# Nanobody substitutions against a plasmid stabilization protein from Asticcacaulis

An aspartate projects from a helix of the target, a plasmid stabilization system protein from Asticcacaulis, placing a negative charge near a patch of alanine, leucine and phenylalanine side chains. A 123-residue nanobody is modelled against this surface. All structures and changes in binding described here are computed, and none is measured.

Target sequence: MAEYLFEFTPVARREVIEASRWYASKNPRLGRRFNQQVTDVLADICRSPFRNAEVQSGLRRARLADFPYHLYYRLEDRTLYVAAVLHTRRNPSAWKKRE

Starting nanobody sequence: QLQLQESGPGLVKPSETLSLTCTVSGGSSPNDNYHSGWIRQPPGKGLEWIGHINQGGSTSYNPSLENRVTISVDTSKNQFSLKLSSVTAADTAVYYCARLVFNLETYRLKYYRGQGTLVTVSS

Backbone model:
């Protein structure tokens, strides 16, 4: 069976875990919805990895449908790297240090 | 380890509805999120995404097919299905069911695909 590779950077992994836990602390169902929408966005990216416009060279941004979060990713060969998962109010320049 | 198995008629007449079922077997983790979906490959052509459905029942369909496609889930049978109405010869293809699984403990994403089933649209 063919396996499609995805990687979260350590910072992005921490960001998604923190957001998920924060929503779950408010309501466990809300945490589960957040996680499902991360999965939904990753599935949409798999289908059309270039549909989302670049926000800077090589970096693309997708938005969760019902949460004020962006998911930032890079495409390298057949691997999708999730570089950041940030609240929409966060400044994109703050994540440049993590590159 | 998940296994996906397509089932349904291999021959469908023009103007009728193509109907396929995917049966999911194998272990699952309570920490998994997933999408379930369908792709197809017409003879001599590349893979074409048909659509998918998430655990909450939300669907997303290929815009070129969306007026003819329905994807649904039967969680009690560990099955999901495809209906494609008003088929023509252009719908002849190998149809694959697929599942995208996101493990929330490891944050790994795995893509599982069935072996495929040929559906021929012919009089």

Residues are numbered sequentially along each chain, not by an antibody scheme. Each mutant is made from, and compared with, the best design so far.

## T106S

The T106S mutant's predicted affinity for the target decreases. Thr106, in the binder's CDR3, only grazes target Arg13, and the serine mutant cannot be placed reliably. The contacts do not explain why losing a methyl group matters.

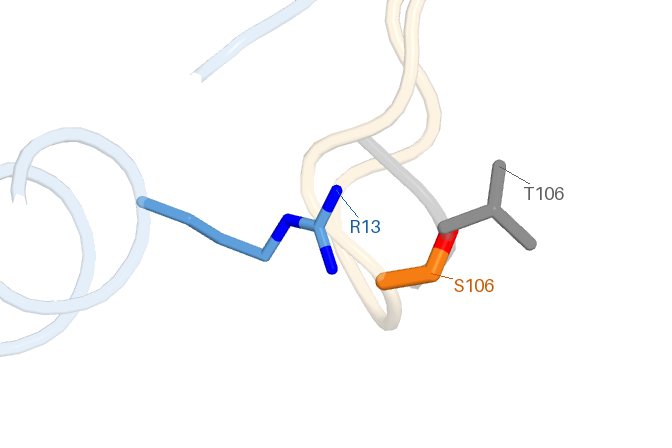
T106S beside target Arg13, with the old side chain in gray, the new one in orange and the target in blue. The close-ups each come from a single predicted structure, whose polar contacts are dashed; the text follows the consensus of the predictions, so the two can differ.

## Y107D

With Y107D in place, modelled binding falls sharply. Tyr107 of CDR3 lies against target Arg13, Val16 and Ile17. No dependable pose emerges for the mutant, but a short, charged aspartate is probably a poor cover for this largely nonpolar surface.

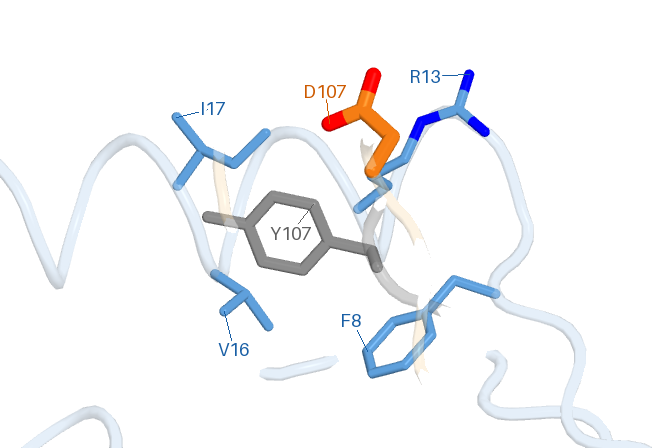
Y107D with target Phe8, Arg13, Val16 and Ile17.

## L109F

The L109F mutant is expected to bind less tightly than the best design so far. Leu109 of CDR3 rests on target Phe6 and Leu42. The mutant's placement is uncertain, though a rigid ring may fit this hydrophobic patch less well than leucine does.

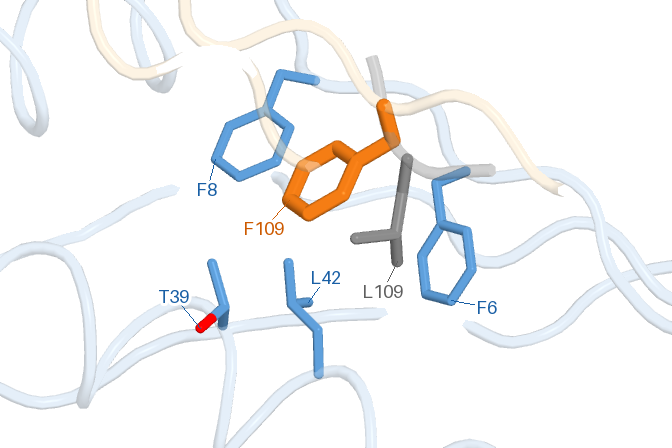
L109F with target Phe6, Phe8, Thr39 and Leu42.

## L109Y

Predicted affinity decreases greatly for the L109Y mutant. Again, no reliable model shows what replaces leucine's contacts with target Phe6 and Leu42. Tyrosine may add the cost of burying a hydroxyl to that of accommodating a ring, and Leu109 stays.

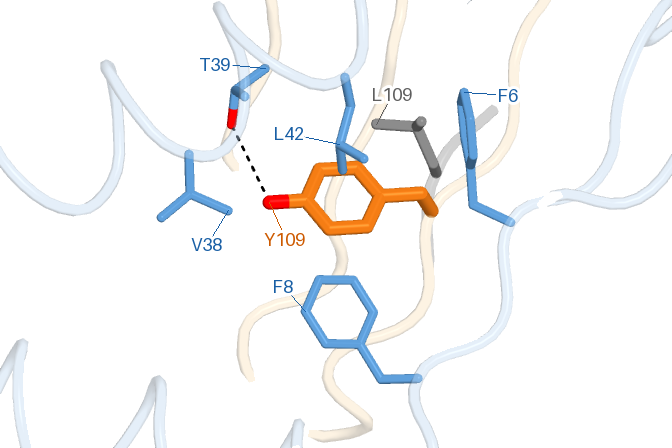
L109Y with target Phe6, Phe8, Val38, Thr39 and Leu42.

## H35N

With H35N in place, computed binding rises. His35 of CDR1 touches target Thr39, Asp40 and Ala43 and hydrogen-bonds to Asp40, the helical aspartate. Asparagine keeps that bond and the Ala43 contact, while binder His52 gains a hydrogen bond to target Asp44 and binder Tyr111 meets target Glu3. The smaller side chain may let its neighbours settle closer to the target. H35N is carried forward.

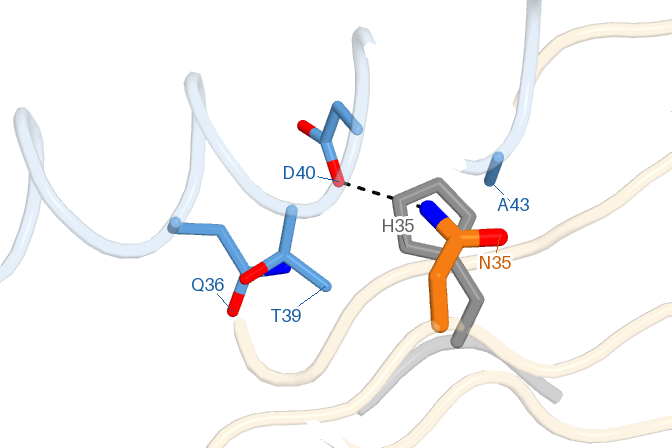
H35N with target Gln36, Thr39, Asp40 and Ala43.

## N54Q

The N54Q mutant is predicted to bind far less tightly than the best design so far. Asn54 of CDR2 sits against target Gln36 and Asp40 and hydrogen-bonds to the latter. The mutant has no trustworthy pose, but glutamine's extra methylene plausibly carries the amide out of register with the carboxylate.

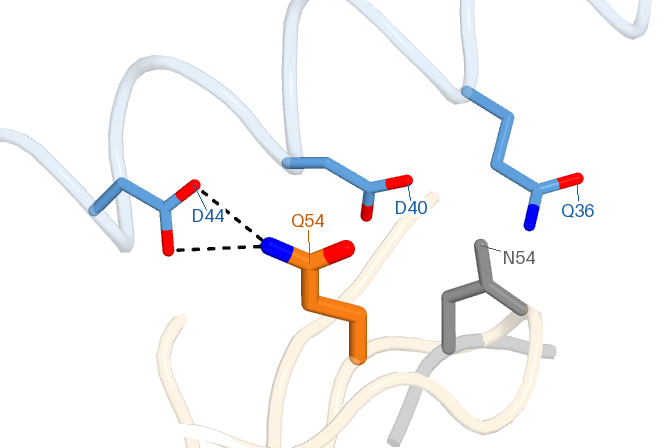
N54Q with target Gln36, Asp40 and Asp44.

## Y111F

The Y111F mutant's predicted affinity is essentially maintained. Tyr111 of CDR3 leans on target Glu3, whereas phenylalanine only skims Ala2, Glu3, Tyr4 and Phe6. Elsewhere, binder Asn33 gains contact with target Asn35, and binder Arg108 approaches the like-charged target Arg13. The hydroxyl appears dispensable, but the substitution is not adopted.

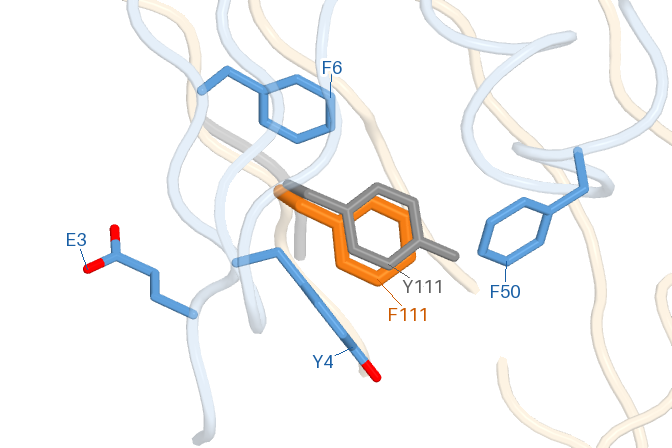
Y111F with target Glu3, Tyr4, Phe6 and Phe50.

## L100M

With L100M in place, modelled binding falls. Leu100 of CDR3 nestles against target Phe6, Leu42 and Ala43. Methionine keeps Ala43 and reaches Cys46 but gives up Phe6 and Leu42, and binder His52 loses contact with target Ala43. Branched leucine probably fills this patch better than a flexible, linear chain.

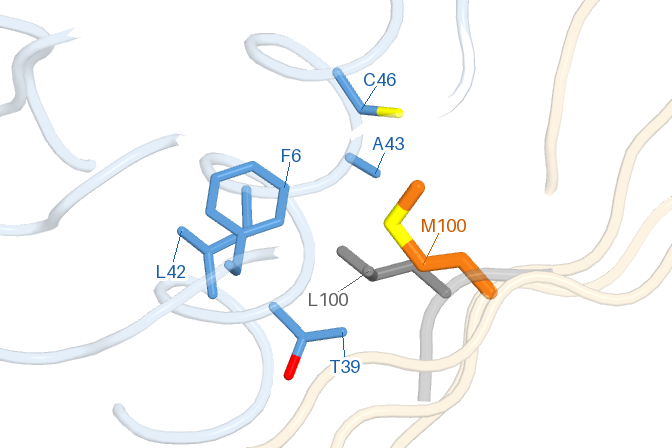
L100M with target Phe6, Thr39, Leu42, Ala43 and Cys46.

## F102L

The F102L mutant is expected to bind more tightly than the best design so far. Phe102 of CDR3 presses on target Phe8, Val38 and Thr39, while leucine only brushes these residues and target Asn35. Lighter contact does not itself explain the gain, although relief of crowding is possible. F102L is carried forward with H35N.

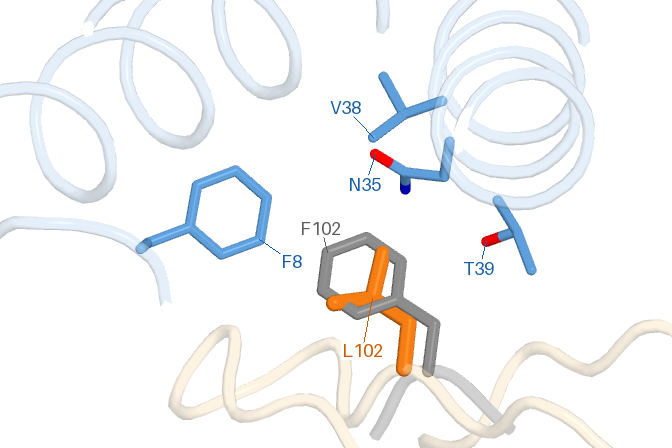
F102L with target Phe8, Asn35, Val38 and Thr39.

## N54T

The N54T mutant's computed affinity decreases. Threonine still touches target Gln36 but lacks asparagine's packing and hydrogen bond with Asp40. In CDR1, Asn35 gains a hydrogen bond to target Gln36 but leaves Ala43, while binder Asn33 and Tyr34 lose hydrogen bonds to the same helix. Threonine seems too short to reach the aspartate.

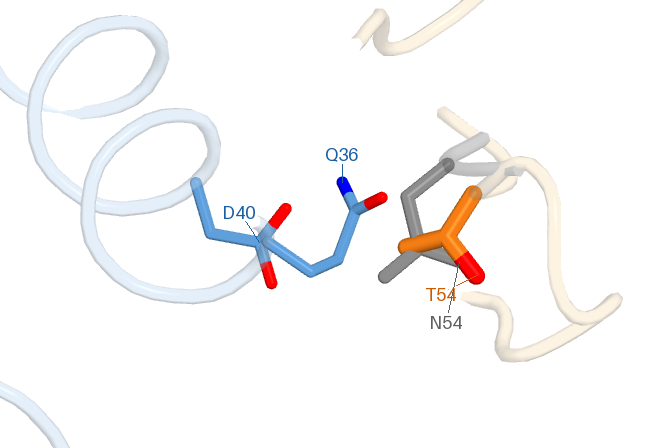
N54T with target Gln36 and Asp40.

## N33I

With N33I in place, predicted binding rises markedly. Asn33 of CDR1 hydrogen-bonds to the backbone of target Asn35 and touches Thr39. Isoleucine gives up that bond and spreads across target Arg32, Asn35, Gln36 and Thr39. The backbones of binder Asn31 and Asp32 now hydrogen-bond to target Arg32, and binder Leu100 reaches target Thr39.

Polar side chains also present carbon surfaces, and isoleucine probably exploits these while positioning the loop for the new bonds. N33I joins H35N and F102L in the best design so far.

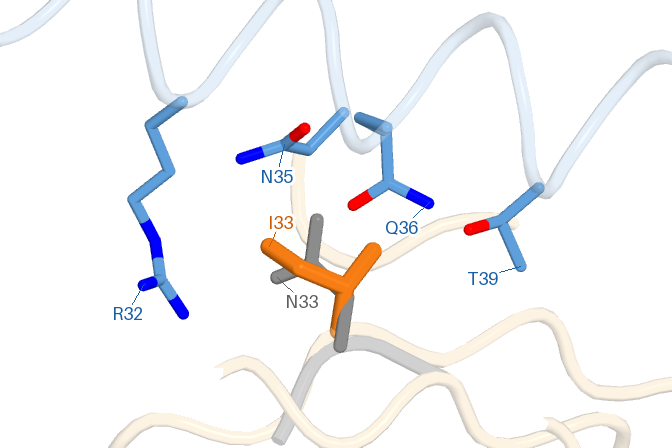
N33I with target Arg32, Asn35, Gln36 and Thr39.

## A98E

The A98E mutant is predicted to bind about as well as the best design so far. At the base of CDR3, neither alanine nor glutamate contacts the target consistently. Binder Asp32 and Ile33 lose their contacts with target Arg32 at no evident cost, and Ala98 is retained.

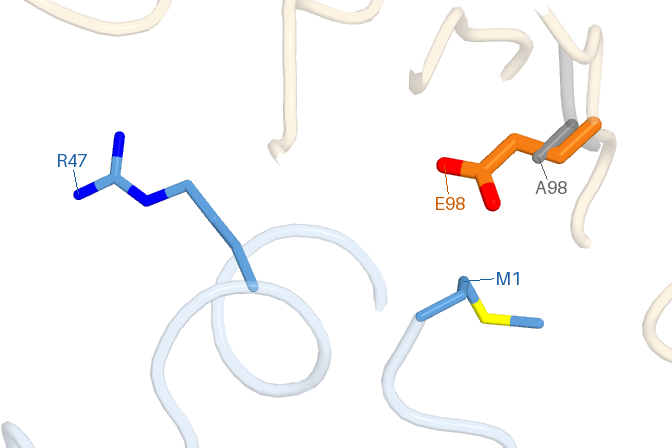
A98E with target Met1 and Arg47.

## S60Y

Modelled affinity decreases for the S60Y mutant. Ser60 of CDR2 makes only marginal contact with target Asp44, and tyrosine does no more with Asp40, although binder His52 gains packing against target Asp44. The ring may add bulk without finding a partner, but the contacts give no clear cause.

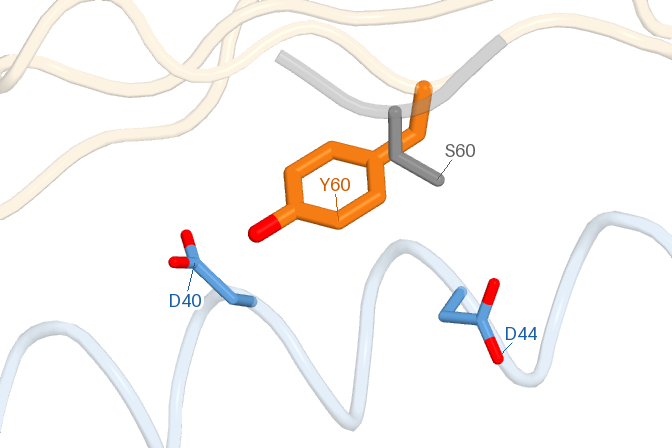
S60Y with target Asp40 and Asp44.

## S60R

With S60R in place, computed binding stays about level. Arginine turns serine's faint contact with target Asp44 into a salt bridge, but also lies near the positive charge of target Arg47. Binder Asp32 and Ile33 lose their hold on target Arg32. These effects may cancel, and Ser60 is kept.

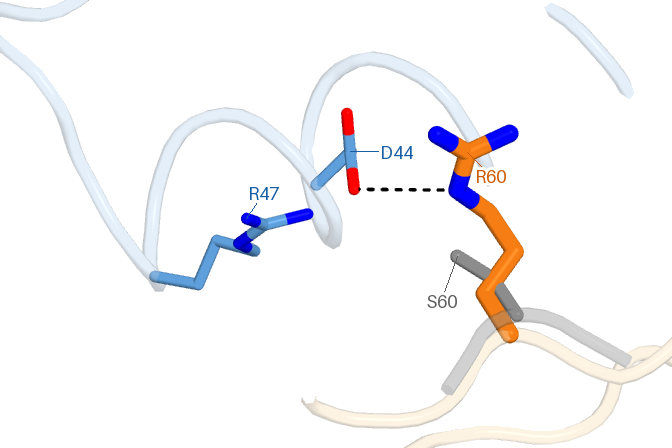
S60R with target Asp44 and Arg47.

## N54Y

The N54Y mutant is expected to bind less tightly than the best design so far. Tyrosine still lies against target Asp40, but leaves Gln36 and hydrogen-bonds to Asp44 instead. Binder Asn35 trades contact with target Ala43 for a hydrogen bond to the Thr39 backbone, and binder Ser60 bonds to target Arg47. These additions apparently cannot replace Asn54's pairing with target Asp40.

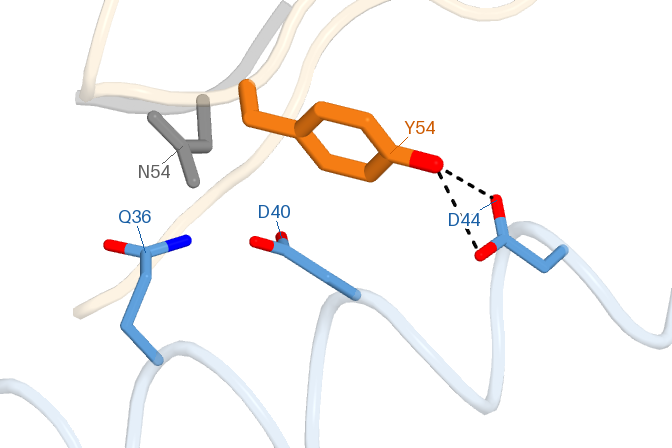
N54Y with target Gln36, Asp40 and Asp44.

## Y111T

The Y111T mutant's predicted affinity is roughly maintained. Tyrosine here rests on target Glu3 and Phe6, whereas threonine touches Met1 and Ala2 and hydrogen-bonds to the backbones of Met1 and Tyr4. Binder Leu47 and His52 gain contact with target Glu3 and Met1, respectively, and binder Ser60 hydrogen-bonds to target Asp44. The target's amino terminus seems to accept alternative arrangements, and Tyr111 stays.

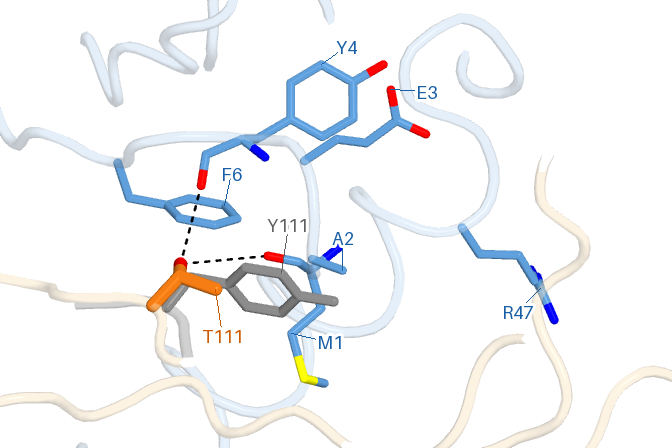
Y111T with target Met1, Ala2, Glu3, Tyr4, Phe6 and Arg47.

## Y107I

With Y107I in place, modelled binding falls steeply. Tyr107 at this stage covers target Arg13, Val16, Ile17 and Asn35, hydrogen-bonding through its hydroxyl to Ser20 and Asn35 and through its backbone to Arg13. Isoleucine touches only target Phe8 and Arg13, and binder Asn31, Asp32 and Ile33 all disengage from target Arg32. Together with Y107D, this suggests that neither polarity nor hydrophobicity alone replaces tyrosine's combination of ring, reach and hydroxyl.

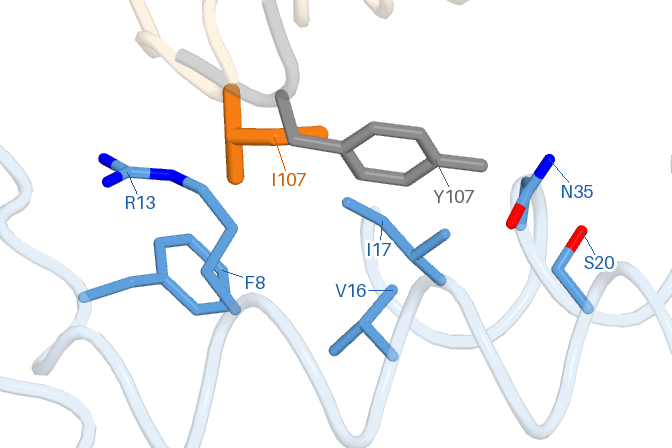
Y107I with target Phe8, Arg13, Val16, Ile17, Ser20 and Asn35.

## N33I, H35N and F102L combined

The best design overall carries N33I, H35N and F102L. It is predicted to bind far more tightly than the starting nanobody, and its interface is modelled with confidence.

Final nanobody sequence: QLQLQESGPGLVKPSETLSLTCTVSGGSSPNDIYNSGWIRQPPGKGLEWIGHINQGGSTSYNPSLENRVTISVDTSKNQFSLKLSSVTAADTAVYYCARLVLNLETYRLKYYRGQGTLVTVSS

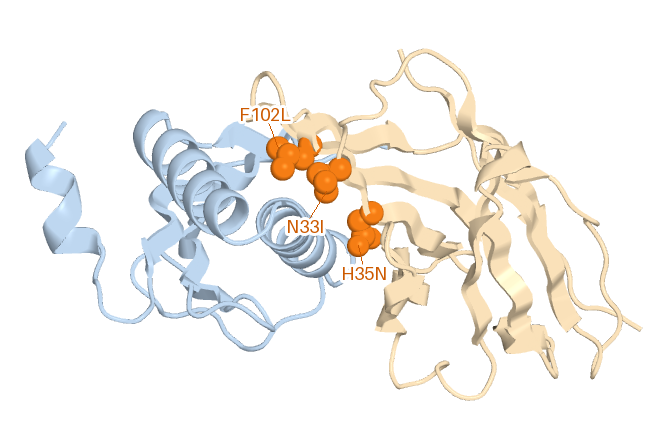
The final complex, with the target in pale blue, the binder in pale orange and the side chains that differ from the start as orange spheres.

Along the target helix bearing Asp40, the predictions favor compact hydrogen-bond donors facing the aspartate, namely asparagines at binder positions 35 and 54, supported by binder His52 at target Asp44. They favor nonpolar isoleucine at binder position 33, even though its partners are polar. On the hydrophobic patch around target Phe6, Phe8 and Leu42, they favor leucines at binder positions 100 and 109, with leucine also preferred to phenylalanine at the lightly engaged position 102. Binder position 107 is best served by tyrosine, which spans neighbouring target helices through both packing and hydrogen bonds.

The predictions disfavor aromatic rings at binder position 109, methionine at 100, tyrosine at 60, serine at 106, and every replacement tried for Asn54 or Tyr107. Binder positions 98 and 111 tolerate the substitutions tried without benefit, as does position 60 with arginine. Against this target, a side chain's size and shape appear to guide predicted binding better than the mere addition of a hydrogen bond or salt bridge.